Fitting an antibody to a helical face of RraB

A protein surface that mixes nonpolar side chains with charged ones poses two problems at once. A binder has to cover the nonpolar patch closely enough to exclude water, while leaving each nearby charge either solvated or paired with a polar partner. The site considered here, a helical face of the ribonuclease E inhibitor RraB from the Acinetobacter calcoaceticus/baumannii complex, was such a surface, and the binder was an antibody Fv. All structures and binding effects described here were computed, and none was measured.

Target sequence: PEIMQIISNNAVIENLEKHGDSLEIARPVDHWIYFKNKSDQAIFLELIKPLGFEIVQQNEIKDRTDSPYQLQISRIDHVNHHAIDTCTLQLWKFAQQVNAEYDGCLLYTS

Starting Fv: VH: EVQLQQPGPVLVKPGPSVKISCKASGFSLTALLIHWVKQSHGKSLEWIGLVETVFGQPYYNQQFKGKATLTVDTSSSTAYMDLNSLTSEDSAVYYCTRGGVDNPTFSVWGTGTTVTVSS VL: QIVLTQSPALMAASPGEKVTITCSVSSSISTSYLHWYQQKSETSPKPWIYGTSNLVSGVPVRFSGSGSGTSYSLTISSMEAEDAATYYCQQDSELPYTFGGGTKLEIK

Predicted starting complex, target first:
Amino acid sequence: PEIMQIISNNAVIENLEKHGDSLEIARPVDHWIYFKNKSDQAIFLELIKPLGFEIVQQNEIKDRTDSPYQLQISRIDHVNHHAIDTCTLQLWKFAQQVNAEYDGCLLYTS
Amino acid sequence: EVQLQQPGPVLVKPGPSVKISCKASGFSLTALLIHWVKQSHGKSLEWIGLVETVFGQPYYNQQFKGKATLTVDTSSSTAYMDLNSLTSEDSAVYYCTRGGVDNPTFSVWGTGTTVTVSS
Amino acid sequence: QIVLTQSPALMAASPGEKVTITCSVSSSISTSYLHWYQQKSETSPKPWIYGTSNLVSGVPVRFSGSGSGTSYSLTISSMEAEDAATYYCQQDSELPYTFGGGTKLEIK
């Protein structure tokens, strides 16, 4: 599970490099987490509060039956392998605490 | 009943350290934040820092970095604050608080521990 | 860091009098991040108002909160003796979390 998240991060970073990104500029990094209920989402938001994320959206996805509550958060981060892996694994581990699904991150091209 | 229990008043000498416990009862320390707050006599409240209970990661107010060490032992449902190198400036009431889901930040307050540093 | 300045530092009010306590914030914050606590002598602070205007369960309806941006207030529509206490505002918009200096409210 942790190894699979690192492999996914590598793919995202490799895609940026393929599009000519130098990876030296800190930029918004978006993350998506899906919850079974609003209570679990609230616990997750409390746990990450000291990490300085902005809440972009909180939605209920009507057709998603397993974990319908979507959270999108964003923070300016450096996008080197170490920084992205550290951030995503931390979020993934907090999501596991509340049986939530950390879906991944999106890095924007420069 | 949800409670954070702290020891009663302590009198300590300048120089050594003191470790203040904060024992949770009526709820689990498994996925939340425990904050610590200093209240000097005649002064406002100062946020010292917090520890999250998943990994035990502390976050400090810069003013207290090096002075306070925050830890948690989930097996005993107890958070700790260690104040080192005590001086008379450390004489205060110290509270632990539980971070609030939804509201407010400090929803459950400990009973408070008065620390008096004297020679 | 965000500095909260309360005014007045000390005041007294007669029973039945309207009381307003203010909290000035050094930079604009969302109303969701401004909270009030009541503290009586020899006791821990108690949550009182959260998110600017929401009363904590059990707080008398004579209390209200309002404000936005950099200016917030706590109001008691009709002072009662039990309302004598020190009131603190607090923000959790960004680290370090900070408190106002307090307003001590006494009964005349």

Antibody residues are marked HC for the heavy chain or LC for the light chain, and unmarked residues belong to the target. Numbering runs sequentially along each chain and follows no antibody convention.

In the starting model, CDR-H2 covered much of the nonpolar patch. HC V54 lay against L47, F94 and Q97, HC F55 against K93 and F94, and HC E52 against F94. HC L50, HC Y59 and LC L95 gathered around P50. Elsewhere, HC L33 rested on E46, HC V101 touched A42, and LC D92 formed a salt bridge with K49. Each variant was made from, and compared with, the best design so far, called the parent.

The first variant was HC L32I/L33F/Y59W. In the parent, HC L32 grazed L47, HC L33 contacted E46, and HC Y59 covered P50 and L51. Predicted binding was far weaker, and the Fv could not be placed on the target with confidence. Two contact residues had grown larger, so crowding was plausible, but no single mutation could be blamed.

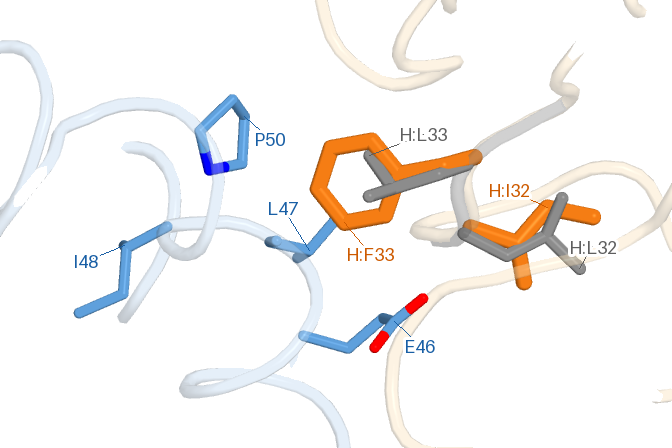
HC L33F and HC L32I are laid onto the parent's pose near E46, L47 and P50, with old side chains in gray, new ones in orange and target residues in blue. Each close-up shows one of several predicted models, with close polar atoms joined by dashes; a bond that most other predictions lack is treated as absent in the text.

HC F55W changed the ring that lay against K93 and F94. This variant came out behind in the prediction and had no reliable pose. Tryptophan preserves aromatic character, but its indole is larger than a phenyl ring and carries a polar NH, and it may have fitted this surface poorly.

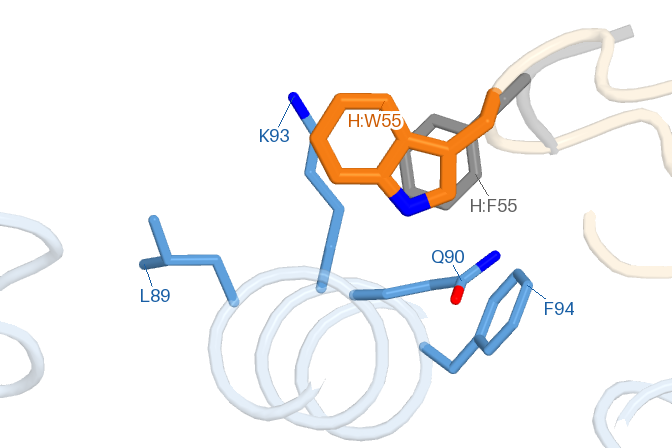
HC F55W is shown with target residues Q90, K93 and F94.

LC S93A removed a hydroxyl from a CDR-L3 residue with no consistent target contact. Predicted binding was essentially unchanged. The alanine also stayed clear of the target, and although LC Y97 gained a contact with K49, this brought no evident advantage. The parent was retained.

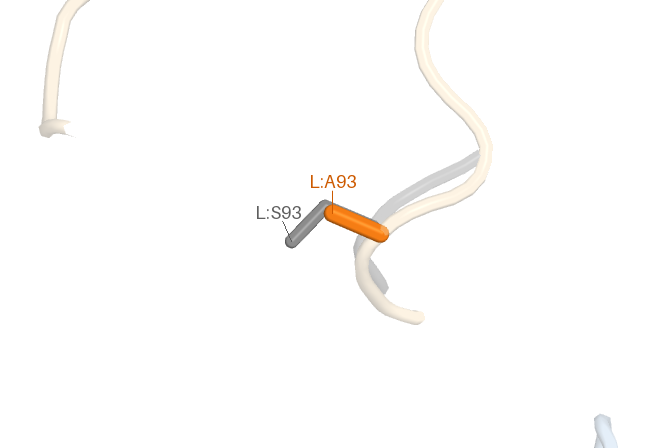
LC S93A is shown, with no target residue near enough to draw.

HC L32W/E52M/G100R altered all three heavy-chain loops. HC L32 had brushed L47, HC E52 had rested on F94, and HC G100 had just reached E46. The variant underperformed badly in silico, leaving no trustworthy pose to inspect. Tryptophan and arginine added considerable bulk close to the target, a possible cause that could not be separated from the loss of the glutamate.

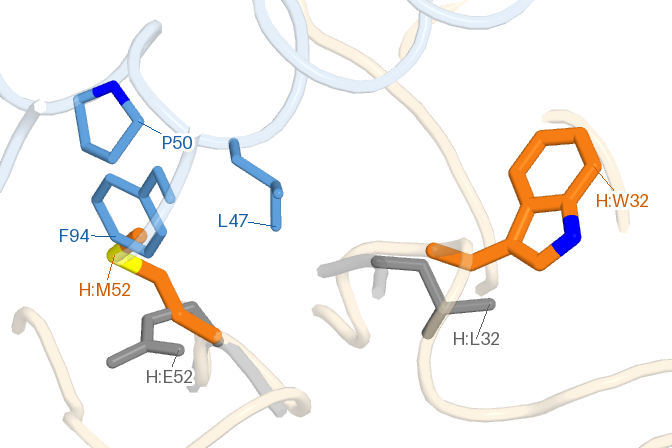
HC E52M and HC L32W are overlaid on the parent's pose beside L47, P50 and F94.

In HC F55L/F106L, two phenylalanines became leucines. The first had contacted K93 and F94, whereas the second had no regular contact with the target. The pair was predicted to bind far worse, and its position was uncertain. Losing the ring beside F94 may have mattered, although HC F106L could also have disturbed packing within the Fv.

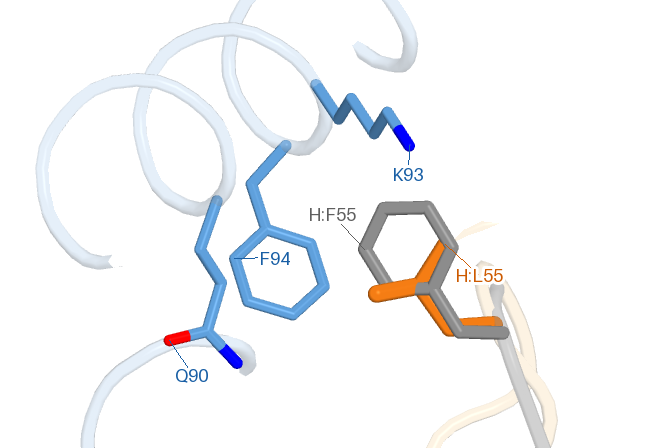
HC F55L appears beside target residues Q90, K93 and F94.

LC E94Q replaced a carboxylate with an amide at a CDR-L3 position that did not steadily touch the target. It came out ahead in the prediction and became the parent. The glutamine made no lasting contact either, so direct contacts did not explain the gain. Removing a negative charge may have altered longer-range electrostatics or the preferred shape of the loop.

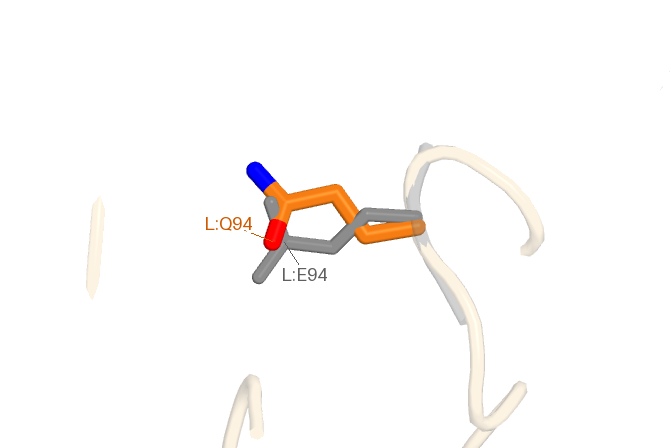
LC E94Q is shown without target residues, none being close enough to include.

Next came HC L32A/L33N/G99R. In the new parent, HC L32 skimmed L47, HC L33 lay against both E46 and L47, and HC G99 made marginal contact with E46. Predicted binding fell steeply, and no dependable pose emerged. Asparagine would be a poor partner for the hydrocarbon of L47, but the simultaneous size changes at the other two positions left the cause open.

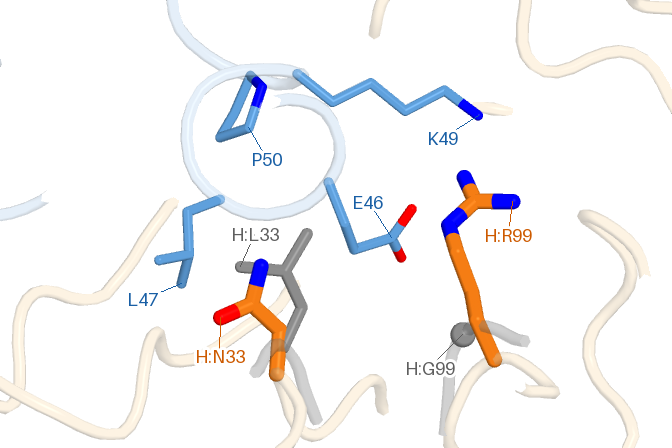
HC L33N and HC G99R are placed on the parent's pose near E46, L47, K49 and P50.

HC T30K introduced a positive charge in CDR-H1, where the threonine had no persistent target contact. The mutation was expected neither to help nor to hurt, and the parent stayed as it was. The lysine found no steady partner and probably remained in solvent.

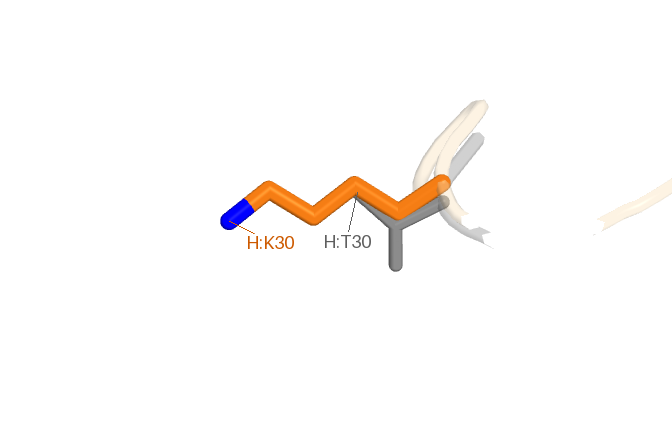
HC T30K is shown, with the target too distant to be drawn.

HC L33I exchanged the leucine against E46 and L47 for its isomer. The variant came out far behind in the prediction and could not be positioned reliably. Because the two side chains have nearly the same volume and hydrophobicity, shape was the likely cause. Isoleucine branches at the beta carbon and leucine at the gamma carbon, so they distribute the same atoms differently.

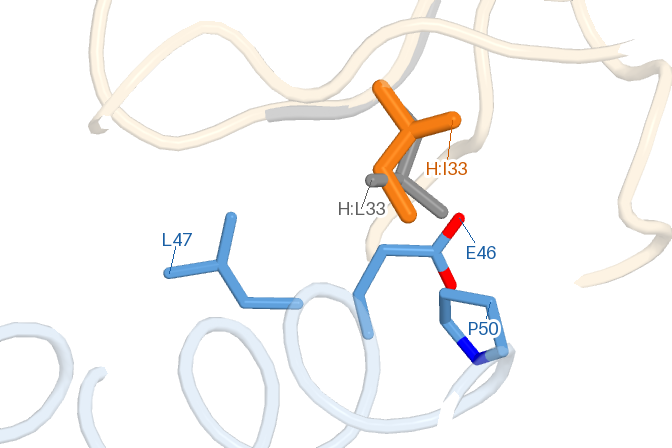
HC L33I is drawn with target residues E46, L47 and P50.

HC V54I added one carbon to the valine that sat among L47, F94 and Q97. Predicted binding was much weaker, with no convincing placement of the Fv. The valine probably filled the available space already. In a snug site, even one extra methyl group can push neighbouring contacts apart.

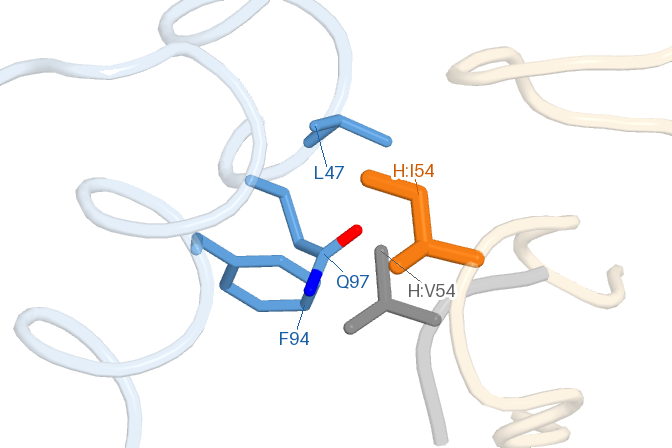
HC V54I is shown among target residues L47, F94 and Q97.

HC L32I/L33A changed the leucine that grazed L47 and the adjacent one that contacted E46 and L47. This variant was predicted to bind worse. HC I32 kept the glancing contact, but HC A33 no longer engaged the target. The simplest inference was that alanine was too short, although a contribution from HC L32I could not be excluded.

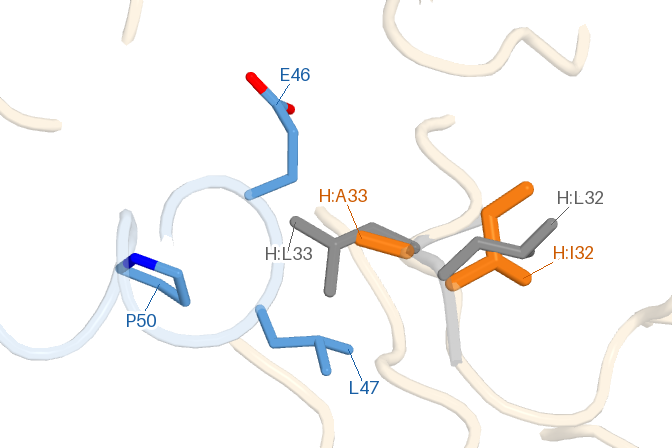
HC L33A and HC L32I appear with target residues E46, L47 and P50.

HC T30K/L33V combined a lysine in place of the noncontacting threonine with a valine in place of the leucine on E46 and L47. It outperformed the parent in silico, and both mutations were carried forward. HC V33 still reached E46 and L47, HC K30 lightly touched Q97, and HC H35 gained a hydrogen bond to E46. LC D92 lost its packing and salt bridge with K49, which instead formed backbone hydrogen bonds with LC D92 and LC S93.

Since HC T30K alone had made no clear difference, the valine was the likelier source of the gain, though the two might have cooperated. Valine is one carbon smaller than leucine or isoleucine, and it may have let E46 approach HC H35 while preserving contacts that alanine could not reach. It is also beta-branched, so branching alone was unlikely to explain the isoleucine result.

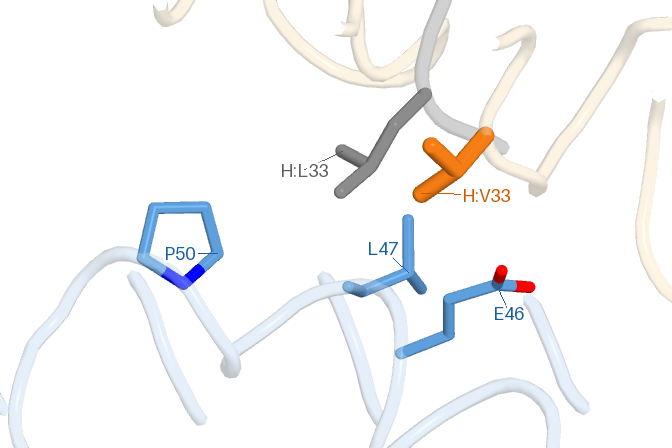
HC L33V is shown beside target residues E46, L47 and P50.

HC L32Y put an aromatic ring where leucine made only a glancing contact with L47. The mutation was expected to hurt severely, and the model gave no credible pose. Slight contact with the target evidently did not mean spare room. Tyrosine may have crowded the interface or distorted CDR-H1.

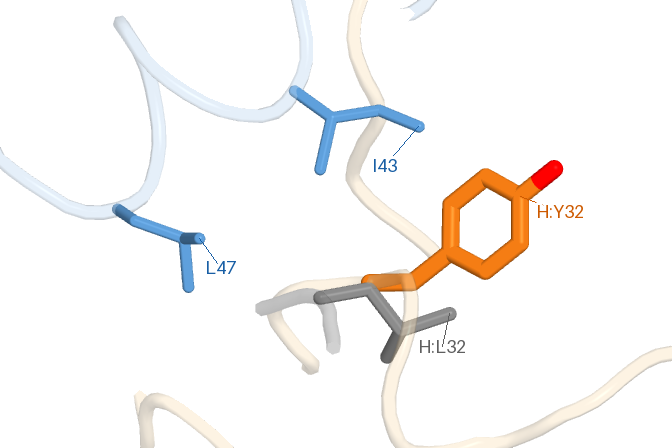
HC L32Y is superimposed on the parent's pose near I43 and L47.

Another variant joined HC L32A/G99K to LC Y33D. All three original residues made only faint contacts: HC L32 with L47, HC G99 with E46, and LC Y33 with I55. Predicted binding was stronger, and this variant became the parent. HC A32 still grazed L47, HC K99 now lay against E46, and LC D33 had no steady target contact.

A lysine beside a glutamate offered both packing and complementary charge, although no salt bridge was identified and none of the three mutations was tested alone. HC L32A and a positive charge at HC position 99 had also occurred in HC L32A/L33N/G99R. That earlier loss therefore more plausibly reflected the asparagine, the bulkier arginine or the different parent.

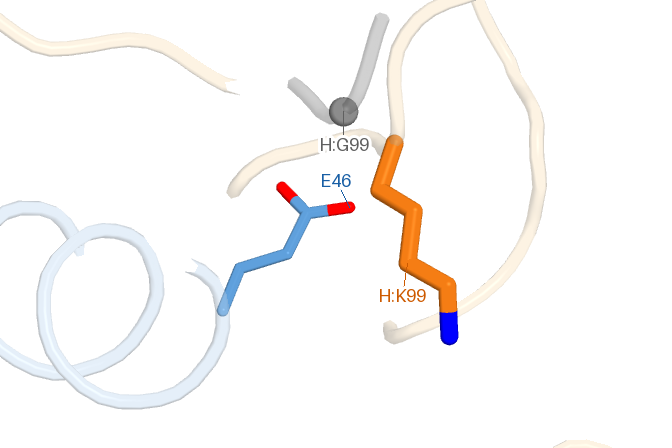
HC G99K is drawn next to target residue E46.

HC V33L was then combined with LC D92G/Y97W. The valine had contacted E46 and L47, while LC D92 made a backbone hydrogen bond to K49 and LC Y97 lay against the same lysine. The variant fell far behind in the prediction, and the Fv adopted a different pose. HC L33 now met I43, Q97 and V98, LC W97 met S39 and I43, and LC G92 brushed S39. Changing the partners of E46 and K49 together probably undermined the original arrangement, and the new contacts did not make up for it.

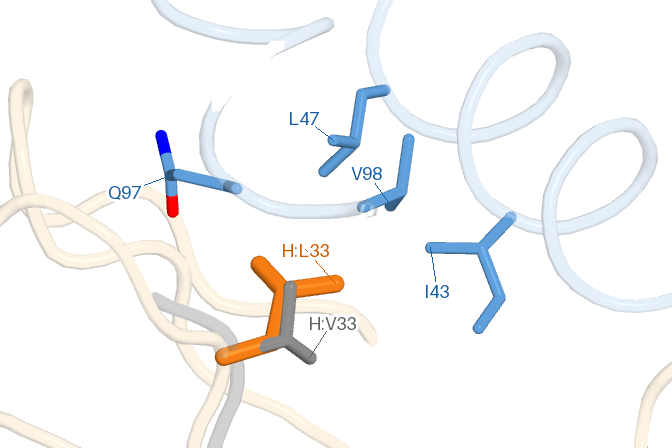
HC V33L is shown with the parent laid onto the new pose, near I43, L47, Q97 and V98.

HC E52P replaced the CDR-H2 glutamate that rested on F94. It was predicted to bind much worse. The proline only skimmed L47, HC V54 lost its contacts with L47 and F94, and HC A31 lost its contact with Q97, although HC K30 gained a backbone hydrogen bond to Q97. Proline restricts the backbone and lacks an amide hydrogen, so it probably reshaped the loop and drew HC V54 away from the nonpolar patch.

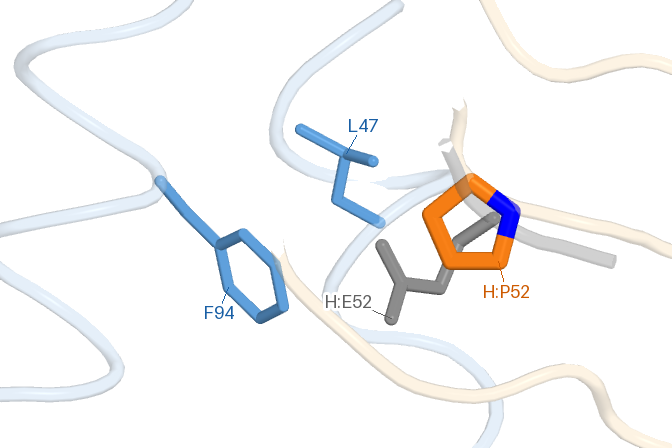
HC E52P appears with target residues L47 and F94.

HC V33L/F55L placed leucines at two contact positions, one facing E46 and L47 and the other facing Q90, K93 and F94. The variant underperformed by a wide margin in silico. Both leucines touched the same target residues as their predecessors, but the hydrogen bond from HC H35 to E46 disappeared. This agreed with the idea that valine left room for that bond, though loss of the aromatic ring could also have contributed. Touching the same neighbours did not guarantee an equally good fit.

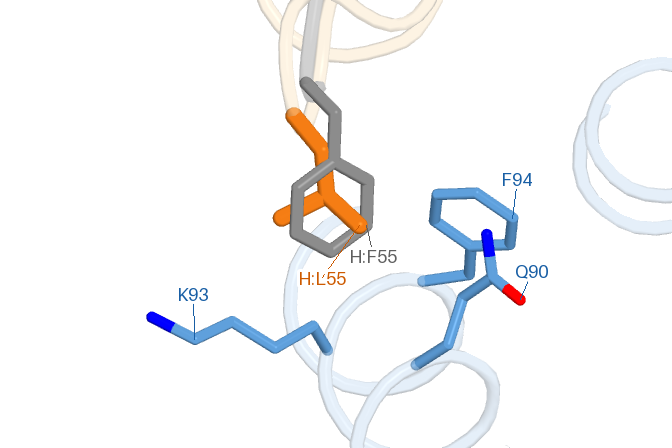
HC F55L is shown against target residues Q90, K93 and F94.

The best design overall carried HC T30K/L32A/L33V/G99K and LC Y33D/E94Q. It was predicted to bind far better than the starting Fv, and its interface was modelled with confidence.

Final Fv: VH: EVQLQQPGPVLVKPGPSVKISCKASGFSLKAAVIHWVKQSHGKSLEWIGLVETVFGQPYYNQQFKGKATLTVDTSSSTAYMDLNSLTSEDSAVYYCTRKGVDNPTFSVWGTGTTVTVSS VL: QIVLTQSPALMAASPGEKVTITCSVSSSISTSDLHWYQQKSETSPKPWIYGTSNLVSGVPVRFSGSGSGTSYSLTISSMEAEDAATYYCQQDSQLPYTFGGGTKLEIK

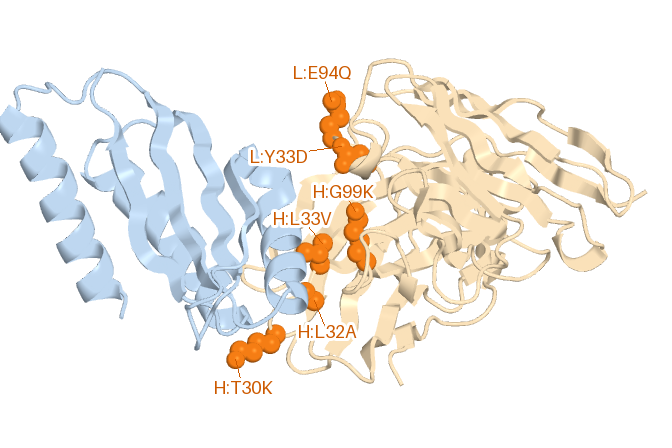
The whole final complex is shown with the target in pale blue, the Fv in pale orange and the side chains that differ from the start as orange spheres.

On the nonpolar part of this target, the predictions favored a closely fitted CDR-H2. That meant a small branched side chain, HC V54, among L47, F94 and Q97, a phenyl ring, HC F55, against Q90, K93 and F94, and HC E52 retained beside F94. Nonpolar and aromatic side chains at HC L50, HC Y59 and LC L95 covered P50, while HC K30 and HC A31 met Q97, although the value of these contacts was not isolated.

Around the charges, the predictions favored compact packing with polar partners. Valine suited HC position 33, where it reached E46 and L47 alongside a hydrogen bond from HC H35 to E46, and the best design also placed HC K99 against that glutamate. K49 was held by backbone hydrogen bonds with LC D92 and LC S93 and flanked by LC L95 and LC Y97, without the original salt bridge. Neutral glutamine was preferred to glutamate at LC position 94.

The predictions argued against an aromatic residue at HC position 32, anything larger than valine at HC positions 33 and 54, proline at HC position 52, and tryptophan at HC position 55. Alanine or asparagine at HC position 33 and leucine at HC position 55 were also suspect, though they appeared only alongside other mutations. Across this site, modelled binding depended more on matching side-chain size and shape than on adding hydrophobic bulk.